A protein surface that mixes greasy side chains with charged and polar ones poses a double problem: a binder must cover the first kind while replacing the water it strips from the second. Here that surface is a largely helical patch on a Nif11 domain-containing protein from Prochlorothrix hollandica, and the binder is an antibody Fv. All structures and effects described come from a prediction model and may differ from real binding.

Target sequence: MSQPLNPTVSAFSQALERSPQHLERLRSFTSPLEVVTLAQDMGFELSPGDTKDLFQQAYLQWWSRIDPQFQPLFDTLRTDPALNHRHRDCKTPADVLALAAELGYPMTLAELQTLAAVALAQPGFSCEKLWFQSLGLGTV

Starting binder: VH: EVQLQQSGAELVRPGALVKLSCKASGFTSTYNLMHWVKQRPEQGLELIGWILRSYGFTIYDPKFQDKASITADTSSNTAYLQLSSLTSEDTAVYYCARRGPGLRLYWGQGTTLTVSS VL: DIKMTQSPSSMSASLGESVTITCKASRDIKNSLSWYQQKPWKSPKTLIYYTNRLADGVPSRFSGSGSGQDYSLTISSLESDDTATYYCLQFRSNLQTFGSGTKLELK

Here is the predicted structure of the unmutated complex.
């Protein structure tokens, strides 16, 4: 990790990983900001900066483990505001495949399912888990 | 098309420190992934490591962990390779390369480093 | 840690012949492999990416194949311009590794 660890985020993440009950609540989330309420119920006050760090840390964990062919695609989708908006507007796996192809990263459904599987295998919270779940890729 | 311009050749003494640069022109988001590769005379290519410039996230080959430091300056579209405690083993051509679609690398012209005792 | 075993280390061939260079990975790399050509005193140039896709401007006499652990670069109808060293590179892991190279010379 090239960035300093956030102590609040680290403490919350460790507590969450030790709590099957709270981990199970993640499966019912429909919005990433529900994690703030979960953290509060567990005794953690996440500032807006803490929440940003939590999302970024989970994103980089996922991003570093996916097929390298798609790493530049998702970096672009994360860092370009217009493309980030289009990324979040995807409603179906086909929308994602079309966007990826438009950007020069043709992708099969099987490859997209593998990207989702990497996210779902991570312990704890991530926006990527919620996004893939919203596309119908959250259960194998 | 993105082009990579590397800094000029260096002749340095053992024990010194050197910082090599790689500047991208024709900016696209795909050059955020910048690799550094070493090639000793008449030898093969070795990955030193790479950086995701947008986050400063780096990966190093363990054999370069204590030798190399990869950094970036996003305001100037420049990545850097710093090499410390130089020895004759560090005499090589050093390439930067950006990652593009489909696992492609697009290479700079290389910088020759000569460490002379 | 994925080891790439490239063979042969060198070869000689005549104009118009076909040659095949191989790379074997120490584990399944899921087609995440590229091939590079390097001429003396020049930067490497991408030939093939993602196992079998030709880079822009690369002649169709270059082709790539393989899956799992076993990958090949084939150069059909050799031309004098093909004298170079050829490298594979795996992208399956965040610690990418090159093959040791194959020096191709014309007879």
């Amino acid at each position: 990790m090239s960035q300093p660890l956030n102590p609040t985020v680290s403490a919350f993440s460790q507590a969450l990983e030790r709590s099957p009950q709270h981990l199970e609540r993640l499966r019912s989330f429909t919005s990433p900001l529900e994690v703030v309420t979960l953290a509060q119920d567990m005794g953690f006050e996440l500032s807006p900066g803490d929440t940003k760090d939590l999302f970024q840390q989970a994103y980089l964990q996922w991003w570093s483990r996916i097929d390298p062919q798609f790493q530049p695609l998702f970096d672009t989708l994360r860092t370009d505001p217009a493309l980030n908006h289009r990324h979040r507007d995807c409603k179906t796996p086909a929308d994602v495949l079309a966007l990826a192809a438009e950007l020069g990263y043709p992708m099969t459904l099987a490859e997209l399912q593998t990207l989702a599987a990497v996210a779902l295998a991570q312990p704890g919270f991530s926006c990527e888990k919620l996004w893939f779940q919203s596309l119908g890729l959250g259960t194998v | 098309e993105v082009q990579l311009q590397q800094s000029g050749a260096e002749l340095v003494r053992p024990g010194a420190l050197v910082k090599l640069s790689c500047k991208a022109s024709g900016f696209t988001s795909t050059y955020n992934l910048m690799h550094w590769v070493k090639q000793r005379p008449e030898q093969g290519l070795e990955l030193i490591g790479w950086i995701l410039r947008s986050y400063g996230f780096t990966i190093y080959d363990p054999k370069f962990q204590d030798k190399a430091s990869i950094t970036a300056d996003t305001s100037s579209n420049t990545a850097y390779l710093q090499l410390s405690s130089l020895t004759s083993e560090d005499t090589a051509v050093y390439y930067c390369a950006r990652r593009g679609p489909g696992l492609r690398l697009y290479w700079g012209q290389g910088t020759t480093l000569t460490v002379s005792s | 840690d994925i080891k790439m075993t490239q063979s042969p280390s060198s070869m000689s061939a005549s104009l118009g012949e076909s040659v095949t260079i191989t790379c074997k990975a120490s584990r399944d790399i899921k087609n995440s492999l590229s091939w590079y050509q390097q001429k003396p005193w020049k930067s490497p140039k991408t030939l093939i990416y993602y196992t079998n896709r030709l880079a822009d401007g690369v002649p169709s006499r270059f082709s790539g194949s393989g899956s799992g652990q076993d990958y090949s670069l084939t150069i059909s109808s050799l031309e004098s311009d093909d004298t170079a060293t050829y490298y594979c590179l795996q992208f399956r892991s965040n610690l990418q590794t090159f093959g040791s190279g194959t020096k191709l010379e014309l007879k």

Binder residues are prefixed HC (heavy chain) or LC (light chain) and numbered sequentially along each chain; unprefixed residues are the target's. Initially, HC L33, W50, L52 and F57 gather around the target's W63, while CDR-H3 and the LC meet the stretch around P68 and Q71. Each mutant is compared with the parent, the best design so far.

The HC L52K form of the binder is predicted to grip the target far less tightly. The CDR-H2 leucine lies against W63 and D75. Lysine could in principle pair with that aspartate, but the mutant finds no reliable pose, so the cause is unclear.

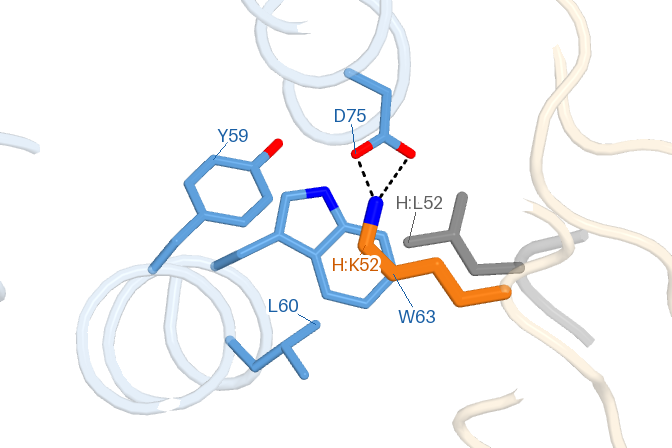
HC L52K near target W63 and D75, with the old side chain gray, the new one orange and target residues blue. Only one of the repeated predictions is pictured each time, with dashes for its possible hydrogen bonds; the discussion ignores those that don't recur across predictions.

LC R92Y seems, in the model, to diminish affinity sharply. This CDR-L3 arginine only grazes P68, too little to explain why the tyrosine mutant cannot be placed with confidence. The parent stays.

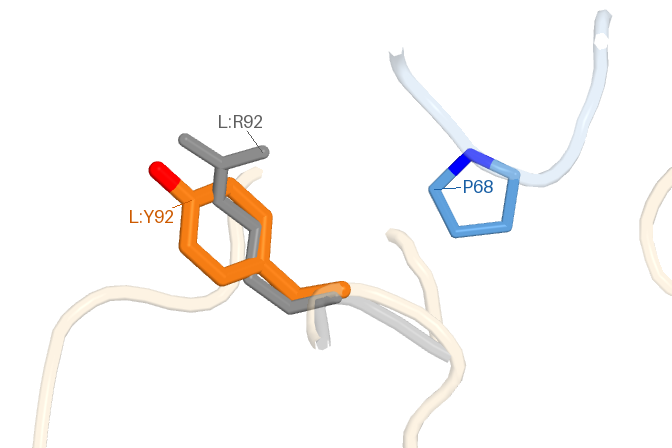
LC R92Y near target P68, overlaid on the parent's pose.

Introduce HC L52K and P101R with LC F91L and N94R, and predicted binding improves. The pose shifts. HC K52 packs on L60 and W63 and forms a salt bridge with D75, which loses its hydrogen bond from HC N32. HC R101 adds a hydrogen bond to the packing on Y105, while LC L91 still just brushes P68. LC R94 trades asparagine's bonds to S64 and Q71 for one to Q61, lying along S64 and R65 despite the latter's like charge. No substitution can claim sole credit, but the lysine that fared badly alone evidently depends on context. This mutant becomes the parent.

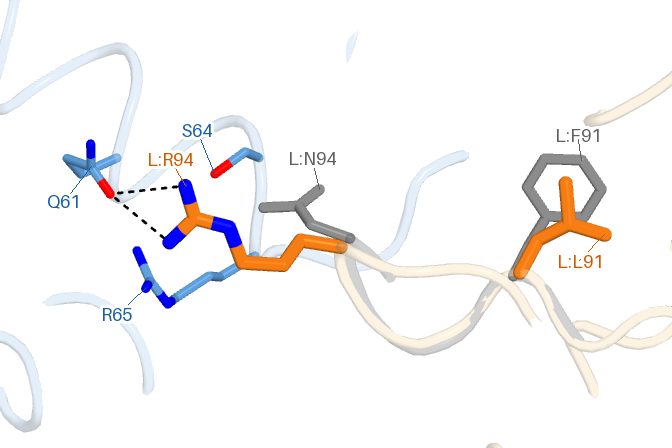
LC N94R and F91L near target Q61, S64 and R65, with the old binder overlaid on the new pose.

With HC I51F and L103I plus LC L91I and R92K, modelled association is strongly disfavored relative to the parent. HC L103 rests on P68, and LC R92 now pairs with D67; the other two positions contribute little contact. Altered branching and a shorter cation might disturb this fit, but no dependable pose emerges to confirm it.

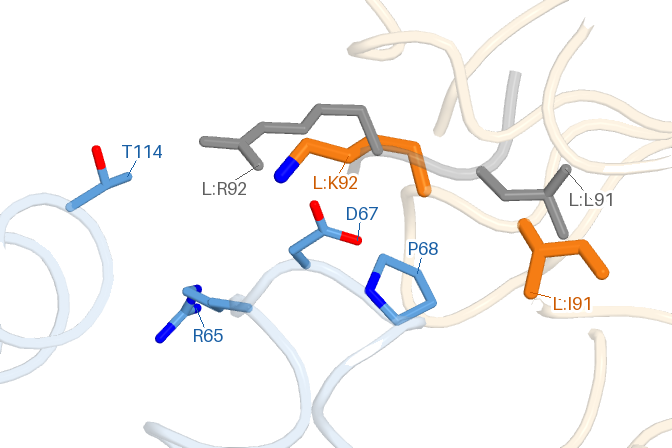
LC R92K and L91I near target D67 and P68.

The mutant combining HC F57V and L103K with LC Y50D and R92L is expected to hold the target much more weakly. Its placement is uncertain. The old residues pack on L60, S64 and P68, hydrogen-bond to Q69 and pair with D67, so several losses may compound.

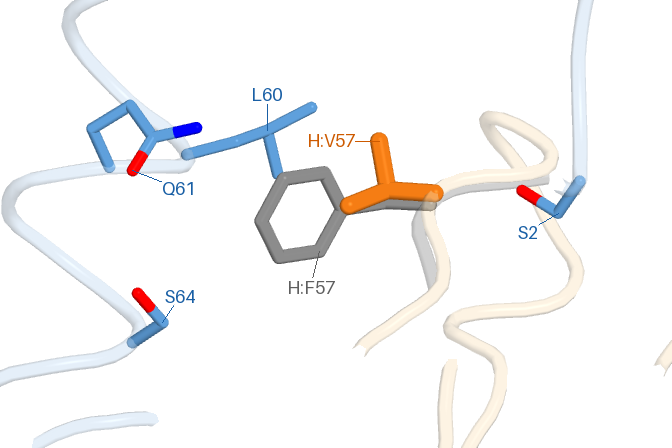
HC F57V near target L60 and S64, overlaid on the parent's pose.

HC Y55L appears to leave predicted affinity about intact. Leucine covers Q56 and L60 as tyrosine does, suggesting that nonpolar bulk suffices in this parent. Hydrogen bonds to Q61 and Q71 and some packing on Q69 lapse elsewhere, and the substitution is not kept.

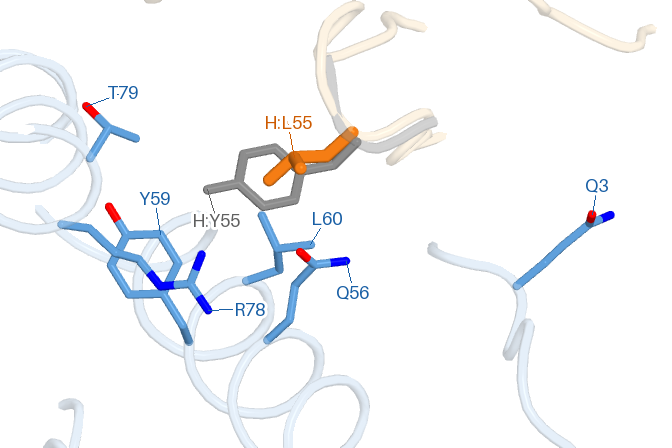
HC Y55L near target Q56 and L60.

Introduce LC S32N and the result is an improvement in computed binding. The CDR-L1 serine scarcely reaches D67 and P68; the longer asparagine hydrogen-bonds to the first and packs on the second. LC R94 also gains a bond to S64. These gains apparently outweigh losing the LC R92 salt bridge, the HC R99 bond to Q71 and the HC R101 packing on Y105. The substitution is carried forward.

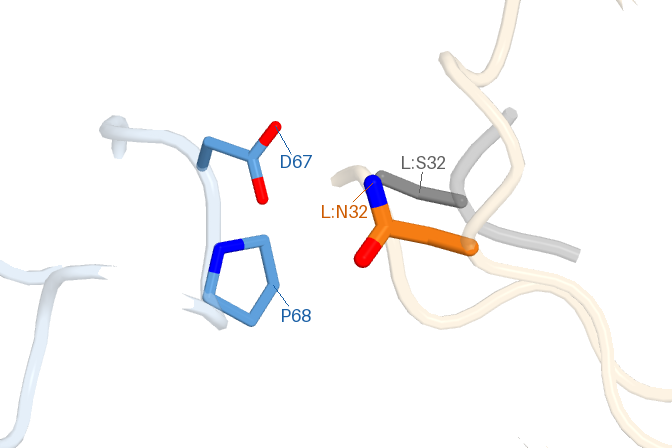
LC S32N beside target D67 and P68.

For the binder carrying HC N32H, S54R and G56Q with LC R92Y, predicted association is favored over the parent. HC R54 reaches T79, HC Q56 makes a backbone hydrogen bond with Q3, and HC H32 remains without a steady partner. LC Y92 packs on D67, where arginine had only glancing contact. HC R99 regains Q71, while HC Y31 loses its bond there and HC K52 leaves L60. All four are kept, including a tyrosine that was unfavorable in the starting design, though their shares cannot be separated.

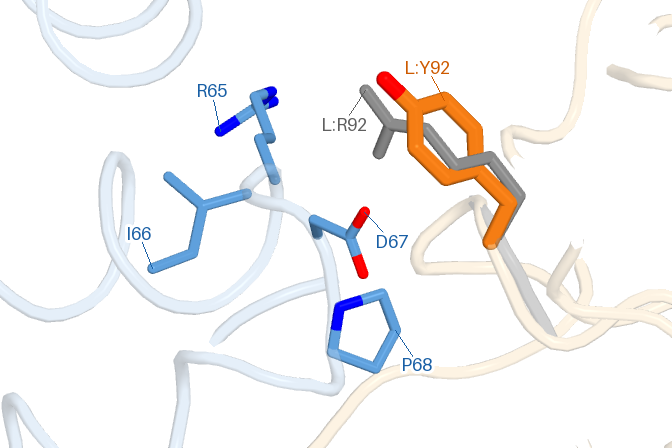
LC R92Y near target R65, I66, D67 and P68.

The HC Y31R, R54K, Y55A and F57V form is predicted to bind far less tightly. No convincing pose results. Three aromatic rings go at once, from over W63 and P72, over Y59 and L60, and over L60 and S64, plausibly costing more buried surface than the replacements can supply.

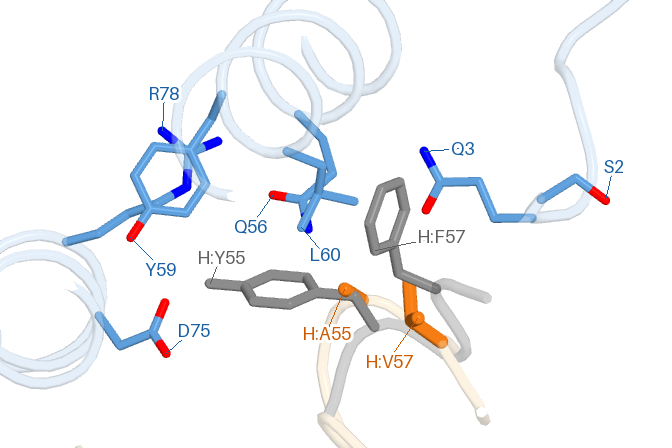
HC Y55A and F57V near target Q56, Y59 and L60.

Together, HC W50Y, R54Y and I59M and LC K30Q seem to lower modelled affinity greatly. HC W50 packs on W63 and HC R54 on T79, whereas the other two are peripheral. The smaller ring against W63 is one suspect, but the unresolved pose leaves this open.

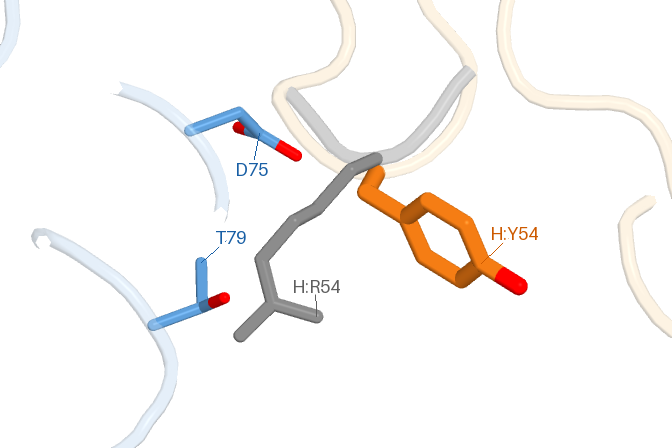
HC R54Y near target D75 and T79, overlaid on the parent's pose.

Introduce HC R99L and predicted binding declines. Leucine cannot replace this CDR-H3 arginine's hydrogen bond to Q71 and makes no lasting contact. HC R101 also lets go of P72 and T76, and HC Q56 of Q3, although HC K52 regains L60. Since earlier mutants tolerate losing the Q71 bond, the wider loosening may be what matters.

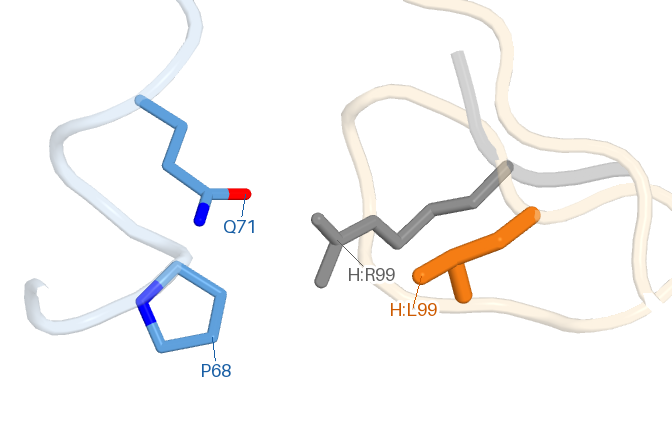
HC R99L near target P68 and Q71.

With HC R53P and LC S93D, computed association is favored over the parent, and both are retained. Neither position contacts the target steadily before or after, and the bond to Q3 disappears, so contacts do not explain the gain. Proline may stiffen CDR-H2, or the lower positive charge may help.

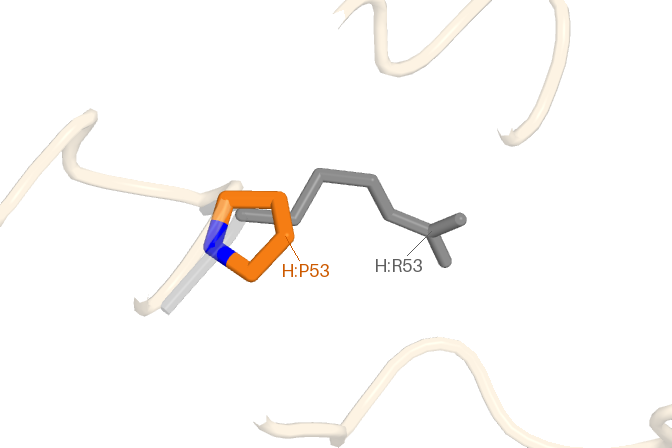
HC R53P, with no target residue close enough to be drawn.

The mutant bearing HC Y31D, K52L and R99K with LC N32Y is expected to grip far more weakly. It yields no trustworthy pose. A carboxylate replaces the ring beside D75 just as that residue's lysine partner goes, which could cause repulsion. The donors to Q71 and D67 change too.

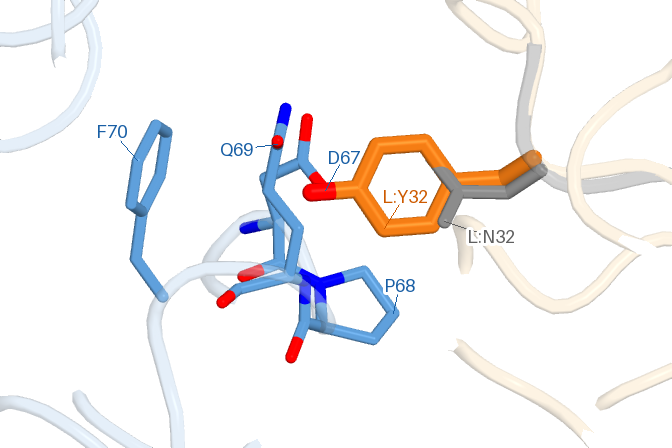
LC N32Y near target D67 and P68, overlaid on the parent's pose.

HC L103H with LC N32D, Y50D and Y92G appears to cut predicted affinity steeply. The old residues enclose D67, P68 and Q69. Adding two carboxylates near an acidic residue while removing packing is a plausible cause, though the mutant's own contacts are undetermined.

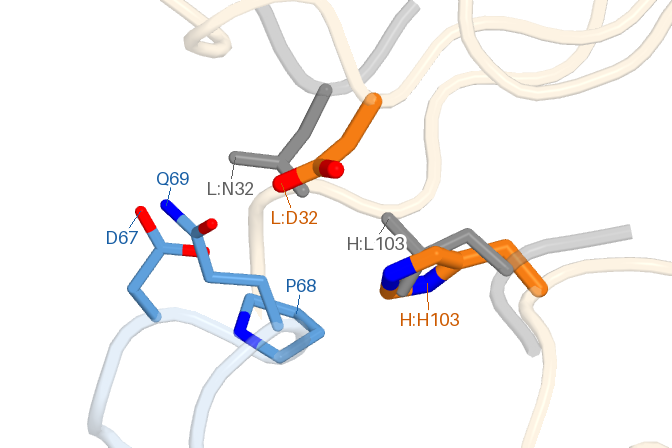
HC L103H and LC N32D near target D67, P68 and Q69.

Introduce HC Y31W, L33K and F57D with LC L91V, and modelled binding drops heavily. HC L33 and F57 lie on W63 and L60 respectively, where charges would probably be costly to bury. Without a settled pose, the larger ring at HC 31 and the smaller residue at LC 91 cannot be judged.

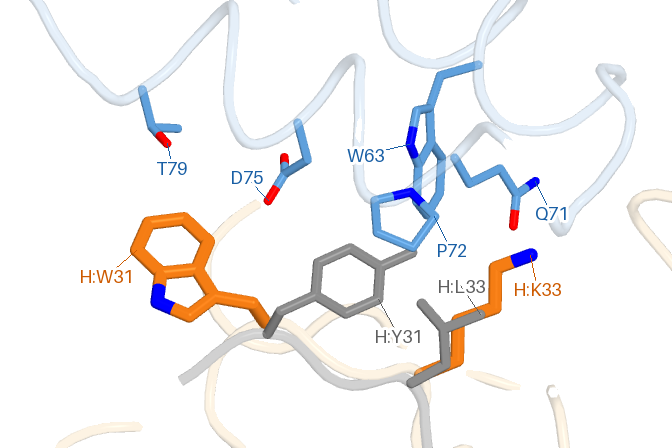
HC Y31W and L33K near target W63, P72 and D75, overlaid on the parent's pose.

For HC K52L, Y55S and L103F with LC L91F, predicted association is strongly disfavored. Again no pose is secure. In this parent both HC K52 and Y55 bond to D75, so the aspartate may be left unsatisfied, while two new rings may crowd P68.

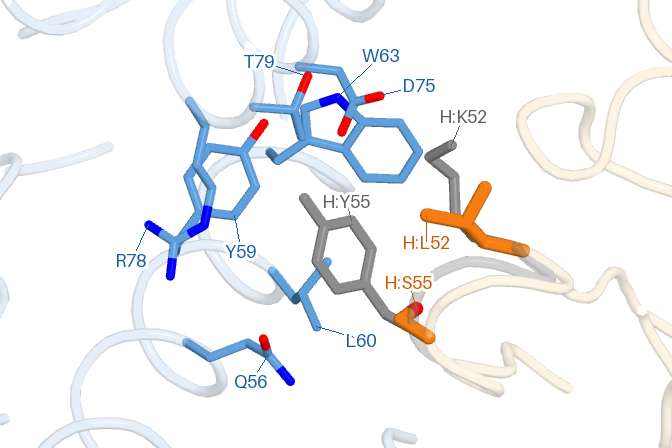
HC Y55S and K52L near target L60, W63 and D75, overlaid on the parent's pose.

The LC R94K form is predicted to grip less tightly. Arginine hydrogen-bonds to Q61 and S64 and packs along S64 and R65. Lysine keeps only the unfavorable charge near R65, and HC W50 loses touch with S64. The broad guanidinium group, more than the charge, seems to be what counts. The parent stays.

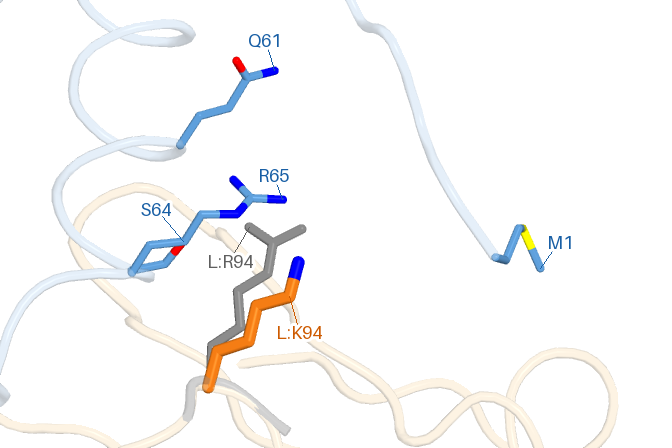
LC R94K near target Q61, S64 and R65.

The best design overall carries HC N32H, L52K, R53P, S54R, G56Q and P101R, and LC S32N, F91L, R92Y, S93D and N94R. It is predicted to bind far better than the start, with a confidently modelled interface.

Final binder: VH: EVQLQQSGAELVRPGALVKLSCKASGFTSTYHLMHWVKQRPEQGLELIGWIKPRYQFTIYDPKFQDKASITADTSSNTAYLQLSSLTSEDTAVYYCARRGRGLRLYWGQGTTLTVSS VL: DIKMTQSPSSMSASLGESVTITCKASRDIKNNLSWYQQKPWKSPKTLIYYTNRLADGVPSRFSGSGSGQDYSLTISSLESDDTATYYCLQLYDRLQTFGSGTKLELK

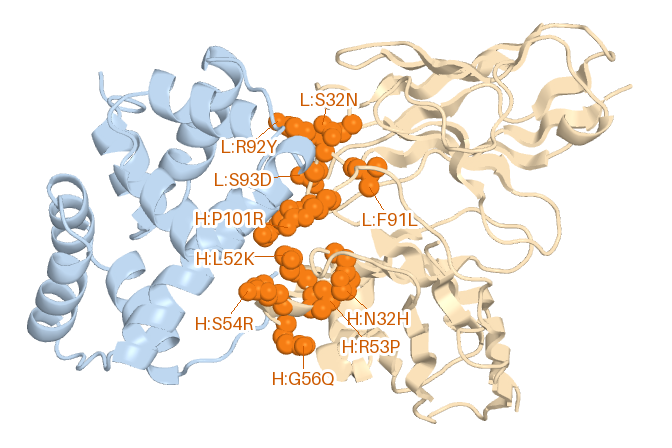
The final complex, with the target pale blue, the binder pale orange and side chains that differ from the start as orange spheres.

The predictions favor aromatic and aliphatic cover for W63 and L60, from HC Y31, L33, W50, Y55 and F57, and a leucine at HC 103 against P68. Around this core they favor hydrogen-bond donors with sufficient reach: HC K52 and Y55 for D75, HC R99 for Q71, HC R101 for T76, LC N32 for D67, LC Y50 for Q69 and LC R94 for Q61 and S64. Single substitutions give the clearest support to LC N32, HC R99 and LC R94, while HC K52 and LC Y92 appear useful only in suitable company. The predictions disfavor leucine at HC 99 and lysine at LC 94. More tentatively, since the evidence comes from combined substitutions, they argue against stripping the aromatic cover, burying charge on the nonpolar core, or placing carboxylates beside D67 and D75.